# Design review: a minibinder against CysA

The binder covered a surface of CysA, the ATP-binding protein of a bacterial sulfate/thiosulfate importer, built from helices, a strand and loops. One loop presented phenylalanine, proline and histidine rings, a neighbouring helix offered tyrosine and leucine, and the region around the strand exposed backbone for hydrogen bonding.

Target sequence: MKENKIISVEQINFNYGAQPIFQNFSTDFEKGSFTCILGESGSGKSTLLRIINGLIIPQKGLVKIEGEILSKDNLIQKRLEMGYVLQGNSLFPHLTVYQNMIYCLKLLNKSNDFCLEKIQELLPLVGLKEDLLQKFPDEISGGQKQRVGIIRAIAHDPKIVLMDEPFSALDSETRDKLQILVKEIHQKLKTTFVMVTHSKEEAEILGTNILQL

Starting binder, 66 residues: SPDTPEQKQRSRELIKELRRLLEAKKDEYPEAVKYLLDIVNYFESYGGTLKQTESMVDLLKVQEVV

Modelled complex:
Amino acid sequence: MKENKIISVEQINFNYGAQPIFQNFSTDFEKGSFTCILGESGSGKSTLLRIINGLIIPQKGLVKIEGEILSKDNLIQKRLEMGYVLQGNSLFPHLTVYQNMIYCLKLLNKSNDFCLEKIQELLPLVGLKEDLLQKFPDEISGGQKQRVGIIRAIAHDPKIVLMDEPFSALDSETRDKLQILVKEIHQKLKTTFVMVTHSKEEAEILGTNILQL
Amino acid sequence: SPDTPEQKQRSRELIKELRRLLEAKKDEYPEAVKYLLDIVNYFESYGGTLKQTESMVDLLKVQEVV
Repeated sequence: MKENKIISVEQINFNYGAQPIFQNFSTDFEKGSFTCILGESGSGKSTLLRIINGLIIPQKGLVKIEGEILSKDNLIQKRLEMGYVLQGNSLFPHLTVYQNMIYCLKLLNKSNDFCLEKIQELLPLVGLKEDLLQKFPDEISGGQKQRVGIIRAIAHDPKIVLMDEPFSALDSETRDKLQILVKEIHQKLKTTFVMVTHSKEEAEILGTNILQL
Repeated sequence: SPDTPEQKQRSRELIKELRRLLEAKKDEYPEAVKYLLDIVNYFESYGGTLKQTESMVDLLKVQEVV
């Protein structure tokens, strides 16, 4: 079923200075899977996400997205078709919750009416209410911030969603609720999810696949 | 605690470089660059910390033209 590989990483080399991170490394990701990349700090988890997204160019090897080699000619277009949940609370602090949520839609030049309709459809999916939309990030909880970041990552209907330790800054109860939510979102959307985590427990709960680095 | 003068200078350098990268893409992505420059200009008026500046730069890079 090789035609089901939406992401292929083929024989990549990458070092940070003298520190080797990847040497002749290969992996692939099936369409619609939820792959959890498990590893300790310094194992290259976040680096692999940035290589997939084209922010880091490997020194050797290549990345294919939907069978196309990721290159300077297409990387911006491919990046715009991805969602990205950054580690921590990575919202624009000077923009409202609503303005944060529509960021990728506005990059794609969607109308104000389209953006509002899309966000109203997505609010129930992440368990948020409309009264939050006019608030700023410093007026909402860490769990609410993470839910806003998830809407921002999925609002433009991406083919791939990349998540960098999305639960790491949350208390255990908030983390557990958000993990259930993310699993339900994946089941409903059937989008390809790639999540990096240091938590074996999270990988086992959420992943359809585990990649141990 | 408030940013040091070194941290404030580093933020200004990051914002200046971000603007340069966005301006270089203006002909290819005029509407997106206009939108992003508005976000950056508003952020500069907001007066964010170095940590917030770094987070904004990362967010712009992972989703877009730079």

Every structure and outcome here reflects a computed view of the interface, not a laboratory measurement. Each mutant was made from, and compared with, the best design so far, called the incumbent.

## Helix 2 and the end of helix 3

The first mutant combined p.Tyr35Phe and p.Phe43Ile in helix 2. Binder Tyr35 had rested on target Tyr103, Lys106 and Leu107, and binder Phe43 on target Pro93 and His94. Checked in silico, the pair looked like a major downgrade. No reliable binding pose emerged, and the lost hydroxyl could not be separated from the lost ring.

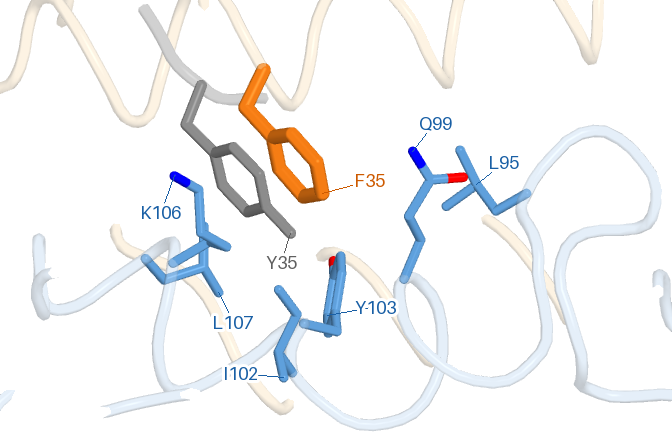
The p.Tyr35Phe site near target Tyr103, Lys106 and Leu107, with the old side chain gray, the new one orange and target residues blue. Here and below, any dashes link polar atoms that lie close in one sampled model; the description keeps to bonds found in a majority of the models.

Next came p.Val62Leu and p.Gln63Pro. Binder Val62 had touched target Leu55, Tyr84 and Leu86, its backbone bonding to Asn53; binder Gln63 had hydrogen-bonded to target Met82's backbone. Predicted affinity worsened sharply. The binder's placement became uncertain, possibly because proline cannot donate that bond and restricts the chain.

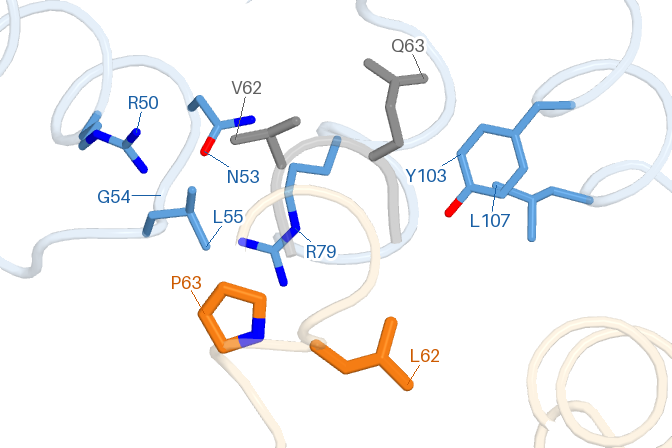
Substitutions p.Val62Leu and p.Gln63Pro, overlaid on the incumbent's pose near target Asn53, Leu55 and Tyr103.

In helix 2, p.Ala32Leu enlarged a residue that had only grazed target Leu107. Introducing it greatly decreased predicted affinity. The leucine settled against Leu107, but binder Glu31 lost target Asn109 and binder Val62 lost its bond to target Asn53, suggesting that the bulk shifted the binder.

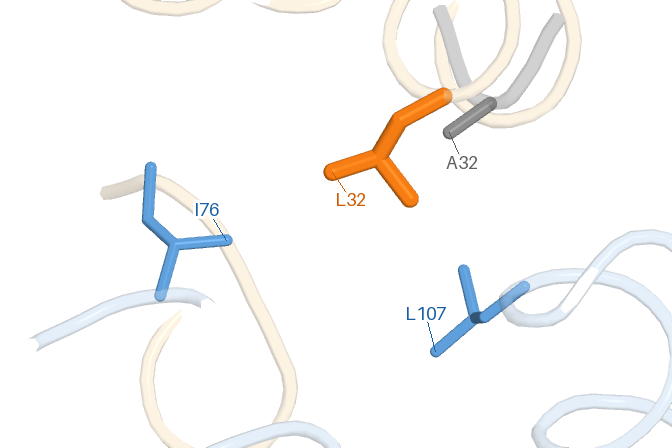
Substitution p.Ala32Leu beside target Ile76 and Leu107.

## Around target Pro93 and His94

Substitutions p.Tyr42Ser and p.Phe43Leu removed two helix 2 rings, which had covered target His94 and Leu95, and Pro93 and His94, respectively. With both, affinity was expected to stay about level, and the incumbent remained. Binder Ser42 hydrogen-bonded to target His94, while binder Leu43 kept the old packing partners and added a backbone bond to that histidine, plausibly making up for the rings.

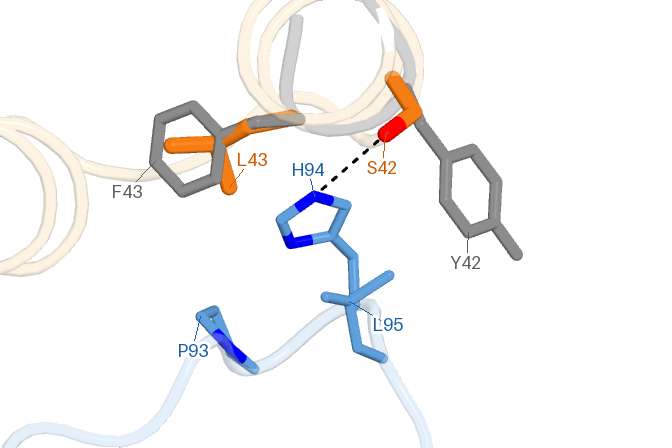
Substitutions p.Tyr42Ser and p.Phe43Leu with target Pro93, His94 and Leu95.

Substitution p.Phe43Ser put a small polar group where the ring had met target Pro93 and His94. Against the incumbent, it ranked far lower for predicted binding. Serine reached only His94. Despite new contacts elsewhere, uncovering the proline's nonpolar ring was probably costly.

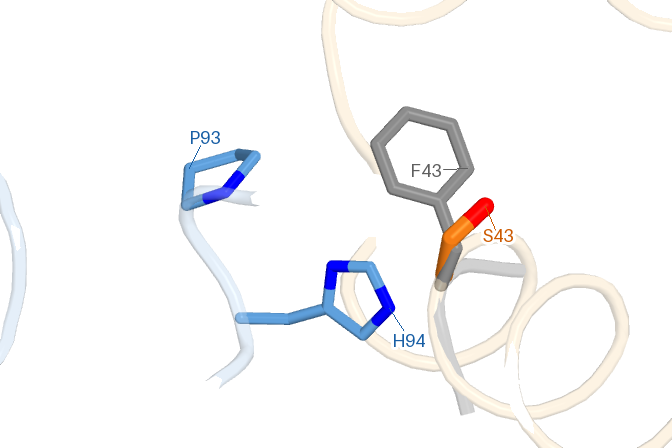
Substitution p.Phe43Ser facing target Pro93 and His94.

Another mutant paired p.Glu31Lys, in helix 2 against target Asn109, with p.Gln52Asn, in helix 3 against target Pro93. In silico, it looked like a much weaker binder. Without a dependable pose, contacts could not distinguish the charge reversal from the shortened amide.

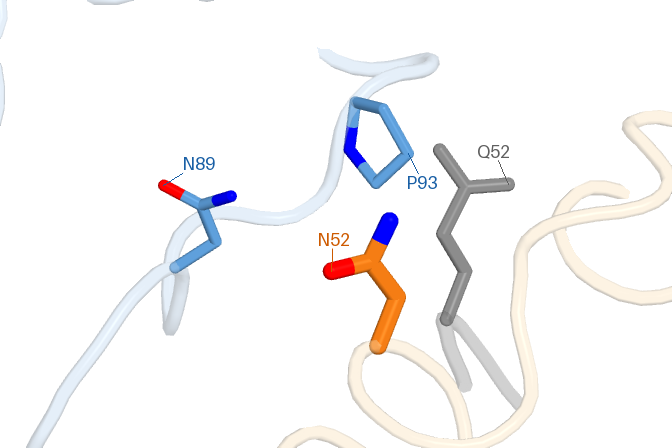
Substitution p.Gln52Asn near target Asn89 and Pro93.

Substitutions p.Tyr46Asn and p.Lys61Asp replaced a helix 2 ring lying on target Pro93 and His94 and a helix 3 lysine brushing target Leu55 and Arg79. Computed affinity fell steeply. The complex was not confidently placed; lost aromatic cover was one possible cause, the reversed charge another.

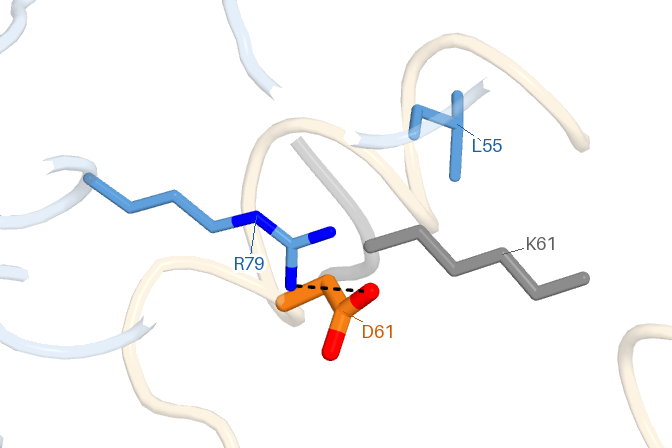
Substitution p.Lys61Asp near target Leu55 and Arg79.

## Helix 3, the tail and their neighbours

Substitutions p.Leu36Phe and p.Glu64Lys came together. Binder Leu36 had leaned on target Tyr103 and Leu107; Glu64, in the binder's tail, had touched target Leu107 and bonded through its backbone to Arg79. Introducing both greatly reduced modelled affinity. No trustworthy pose remained, so crowding by the larger ring was only a conjecture.

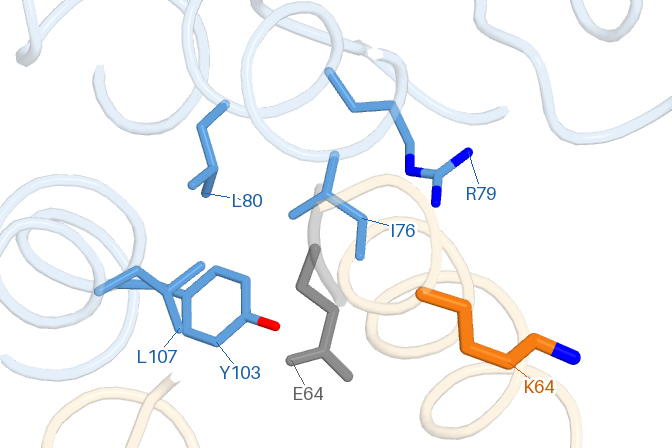
Substitution p.Glu64Lys, overlaid on the incumbent's pose near target Arg79 and Leu107.

The next mutant carried p.Leu59Thr and p.Gln63Lys. Binder Leu59 had sat among target Leu86, Phe92, Tyr103 and Arg152, while binder Gln63 had bonded to target Met82 and touched Tyr103 and Cys104. With these changes, affinity was expected to drop heavily. Threonine reached only Leu86 and Phe92, lysine kept the packing without the bond, and binder Val62 lost target Asn53 and Leu55. An underfilled pocket and a missing polar anchor may both have contributed.

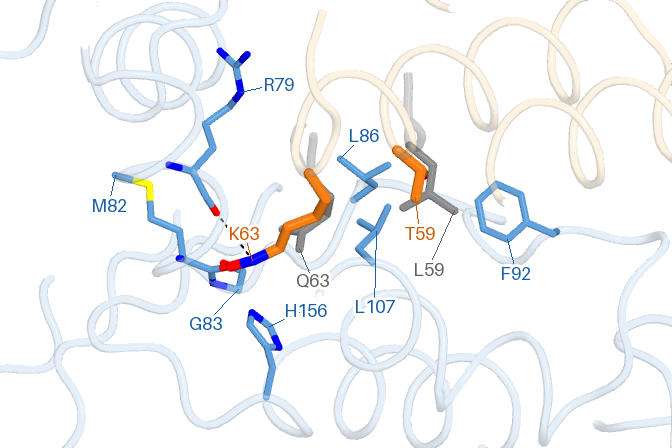
Substitutions p.Leu59Thr and p.Gln63Lys among target Met82, Leu86 and Phe92.

Substitution p.Val62Phe enlarged the valine that had contacted target Asn53, Leu55, Tyr84 and Leu86. Benchmarked against the incumbent, it ranked lower for predicted binding. The phenylalanine touched target Asn53, Gly83, Tyr84 and Leu162 but gave up Leu55, Leu86 and the backbone bond, suggesting it was too large for valine's seat.

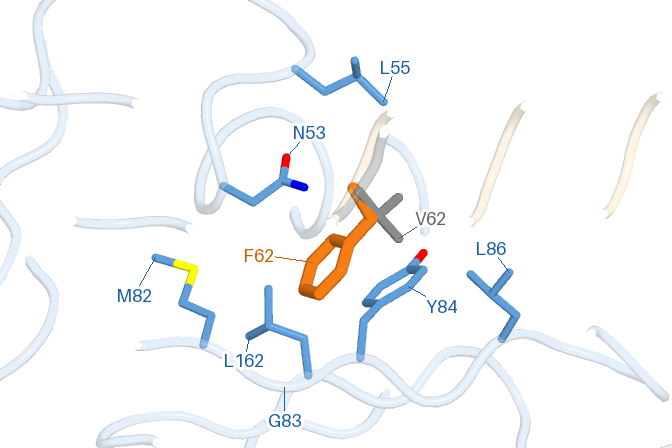
Substitution p.Val62Phe among target Asn53, Gly83, Tyr84 and Leu162.

Substitutions p.Lys25Arg and p.Asp58Lys altered a helix 1 contact with target Ile76 and a helix 3 residue skimming target Arg50 and Leu86. Checked computationally, the pair looked like a downgrade. Binder Arg25 kept its partner, while binder Lys58 lay on target Leu86 close to Arg50, making repulsion between positive charges the likelier explanation.

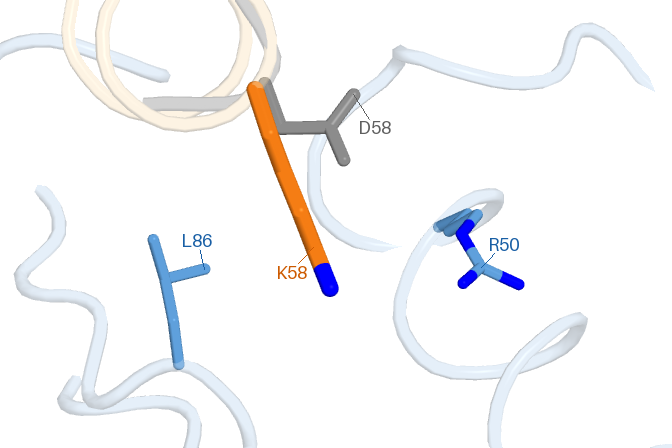
Substitution p.Asp58Lys beside target Arg50 and Leu86.

With p.Lys61Tyr and p.Gln63Ile, the binder exchanged its lysine near target Leu55 and Arg79 and its glutamine bonded to target Met82. Predicted affinity worsened greatly. The pose was unresolved, although isoleucine's inability to form a side-chain hydrogen bond offered a plausible reason.

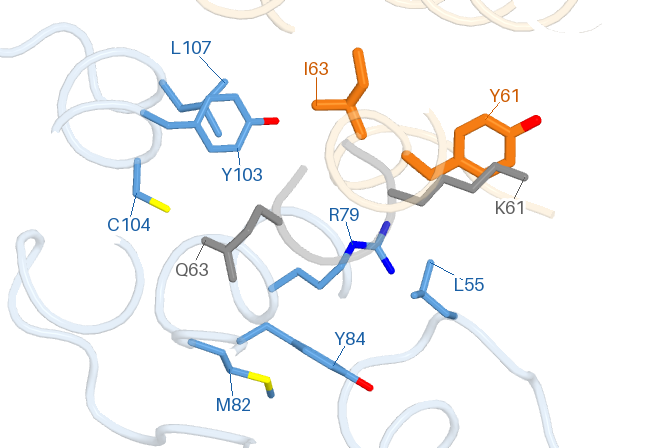
Substitutions p.Lys61Tyr and p.Gln63Ile, overlaid on the incumbent's pose near target Leu55, Arg79 and Met82.

## The target loop from Phe92 to Leu95

Substitutions p.Gln52Leu and p.Leu59Thr changed helix 3 where it had met target Pro93 and the pocket around Phe92. Introducing them sharply decreased predicted affinity. No convincing pose was found. Both mutants with binder Thr59 had now fared badly, casting suspicion on it without isolating it.

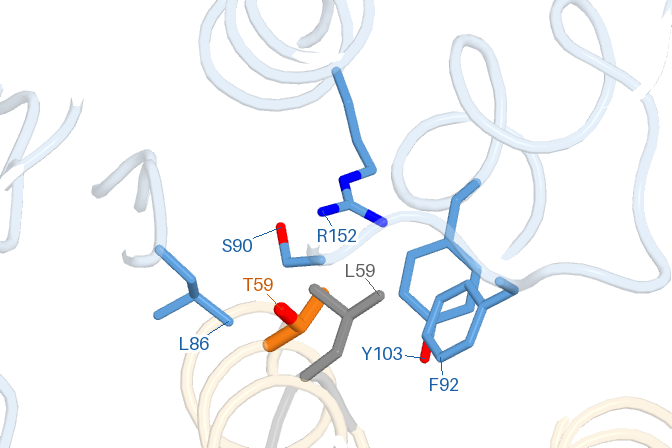
Substitution p.Leu59Thr among target Leu86, Phe92, Tyr103 and Arg152.

Substitution p.Glu31Lys returned with p.Gln52Glu, at the contacts with target Asn109 and Pro93. With this pair, affinity was expected to stay roughly put, and the incumbent was kept. The lysine only brushed Asn109, while glutamate still lay on Pro93. Glutamate matches glutamine's length, so the shorter asparagine probably accounted for the earlier loss with p.Glu31Lys.

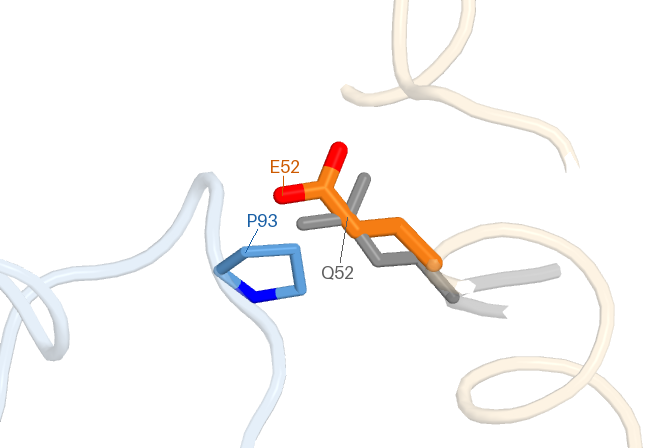
Substitution p.Gln52Glu against target Pro93.

Substitution p.Gln52Phe alone placed a ring where glutamine had touched target Pro93. Compared with the incumbent, it ranked far lower for modelled binding. The binder could not be reliably positioned; the site seemed to prefer a slender polar side chain of glutamine's reach.

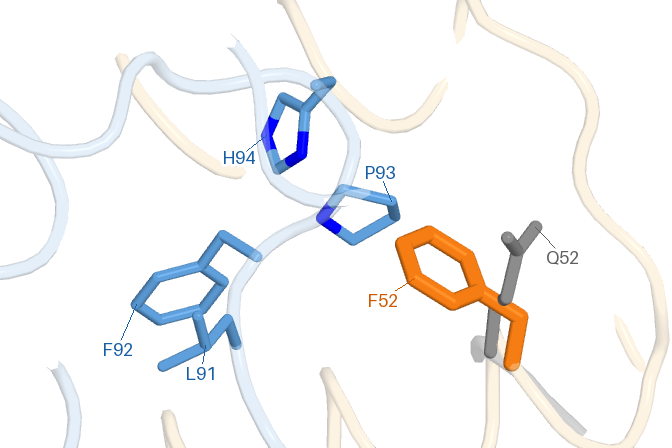
Substitution p.Gln52Phe, overlaid on the incumbent's pose near target Phe92, Pro93 and His94.

Substitution p.Tyr42Ser alone removed the helix 2 ring that had rested on target His94 and Leu95. In silico, it looked like an upgrade, and it became the incumbent. Serine hydrogen-bonded to His94, and backbone bonds appeared from binder Phe43 to target His94 and from binder Val66 to target Arg79. The smaller residue may have let the helix settle closer. By comparison, p.Phe43Leu had apparently cancelled this benefit earlier.

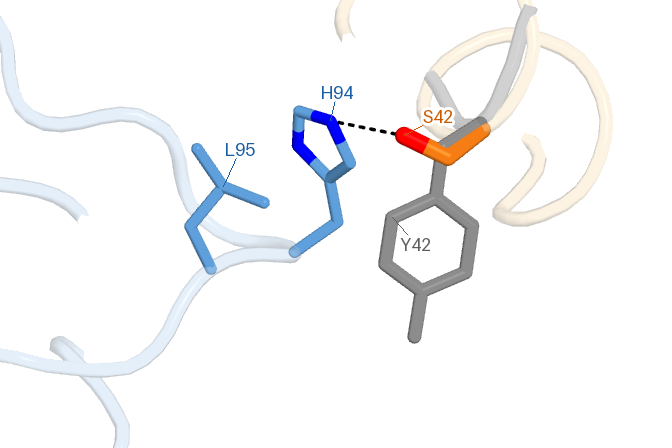
Substitution p.Tyr42Ser beside target His94 and Leu95.

## The tail junction and the rim

Substitutions p.Leu60Ile and p.Glu64Gly changed a helix 3 contact with target Phe92 and a tail residue whose backbone had bonded to target Arg79. Predicted affinity improved, and both joined p.Tyr42Ser in the incumbent. Both contacts survived, binder Asp58 gained a salt bridge to target Arg50, and binder Gln63 added bonds to the backbone of target Arg79 and Tyr84. Glycine's flexibility or isoleucine's shape may have eased the fit; neither was tested alone.

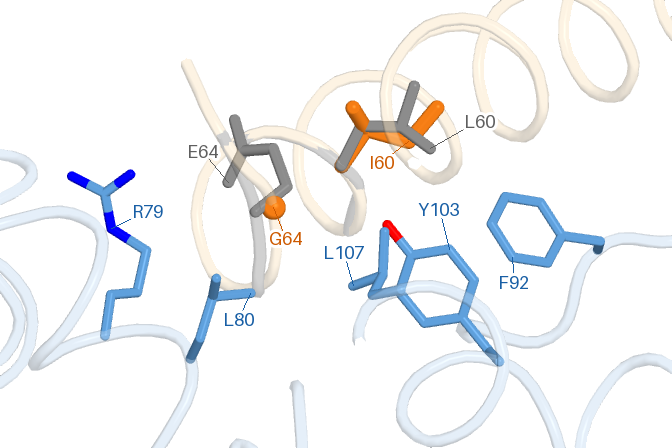
Substitutions p.Leu60Ile and p.Glu64Gly near target Arg79, Phe92 and Tyr103.

A further mutant combined p.Glu31Lys, beside target Asn109, with p.Ser55Arg, at a helix 3 position lacking a steady partner. It ranked about equally with the incumbent for predicted binding and was not carried forward. Lysine kept the Asn109 contact and arginine merely grazed target Asn89 and Ser90, so both probably lay too far out to matter.

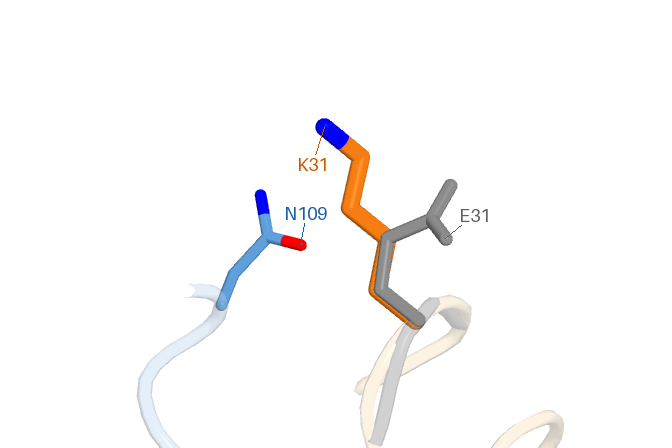
Substitution p.Glu31Lys beside target Asn109.

## The whole interface

The best design carried p.Tyr42Ser, p.Leu60Ile and p.Glu64Gly. It ranked far above the start for predicted binding, with a confidently modelled interface.

Final sequence: SPDTPEQKQRSRELIKELRRLLEAKKDEYPEAVKYLLDIVNSFESYGGTLKQTESMVDLIKVQGVV

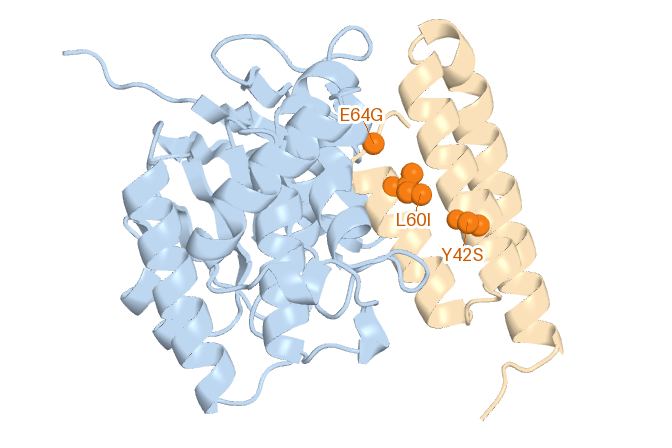
The final complex, with the target pale blue, the binder pale orange and side chains differing from the start as orange spheres.

At the target's Pro93 and His94, the predictions favored a small hydrogen-bonding serine at binder position 42, phenylalanine at 43, and glutamine or glutamate at 52. Around target Phe92 and Tyr103, they favored hydrophobic cover, supplied by binder Tyr35, Leu36, Ile39, Met56, Leu59 and Ile60, although none of these was varied alone. Toward the binder's tail, they favored compact Val62, Gln63 bonding to the target backbone, Gly64 in company with Ile60, and acidic Asp58 opposite target Arg50.

The predictions disfavored bulk at binder positions 32 and 62, serine at 43, phenylalanine and probably asparagine at 52, and probably positive charge at 58. Every mutant that replaced binder Leu59 or Gln63 fared far worse, though always alongside another substitution. Binder positions 31 and 55 appeared more tolerant.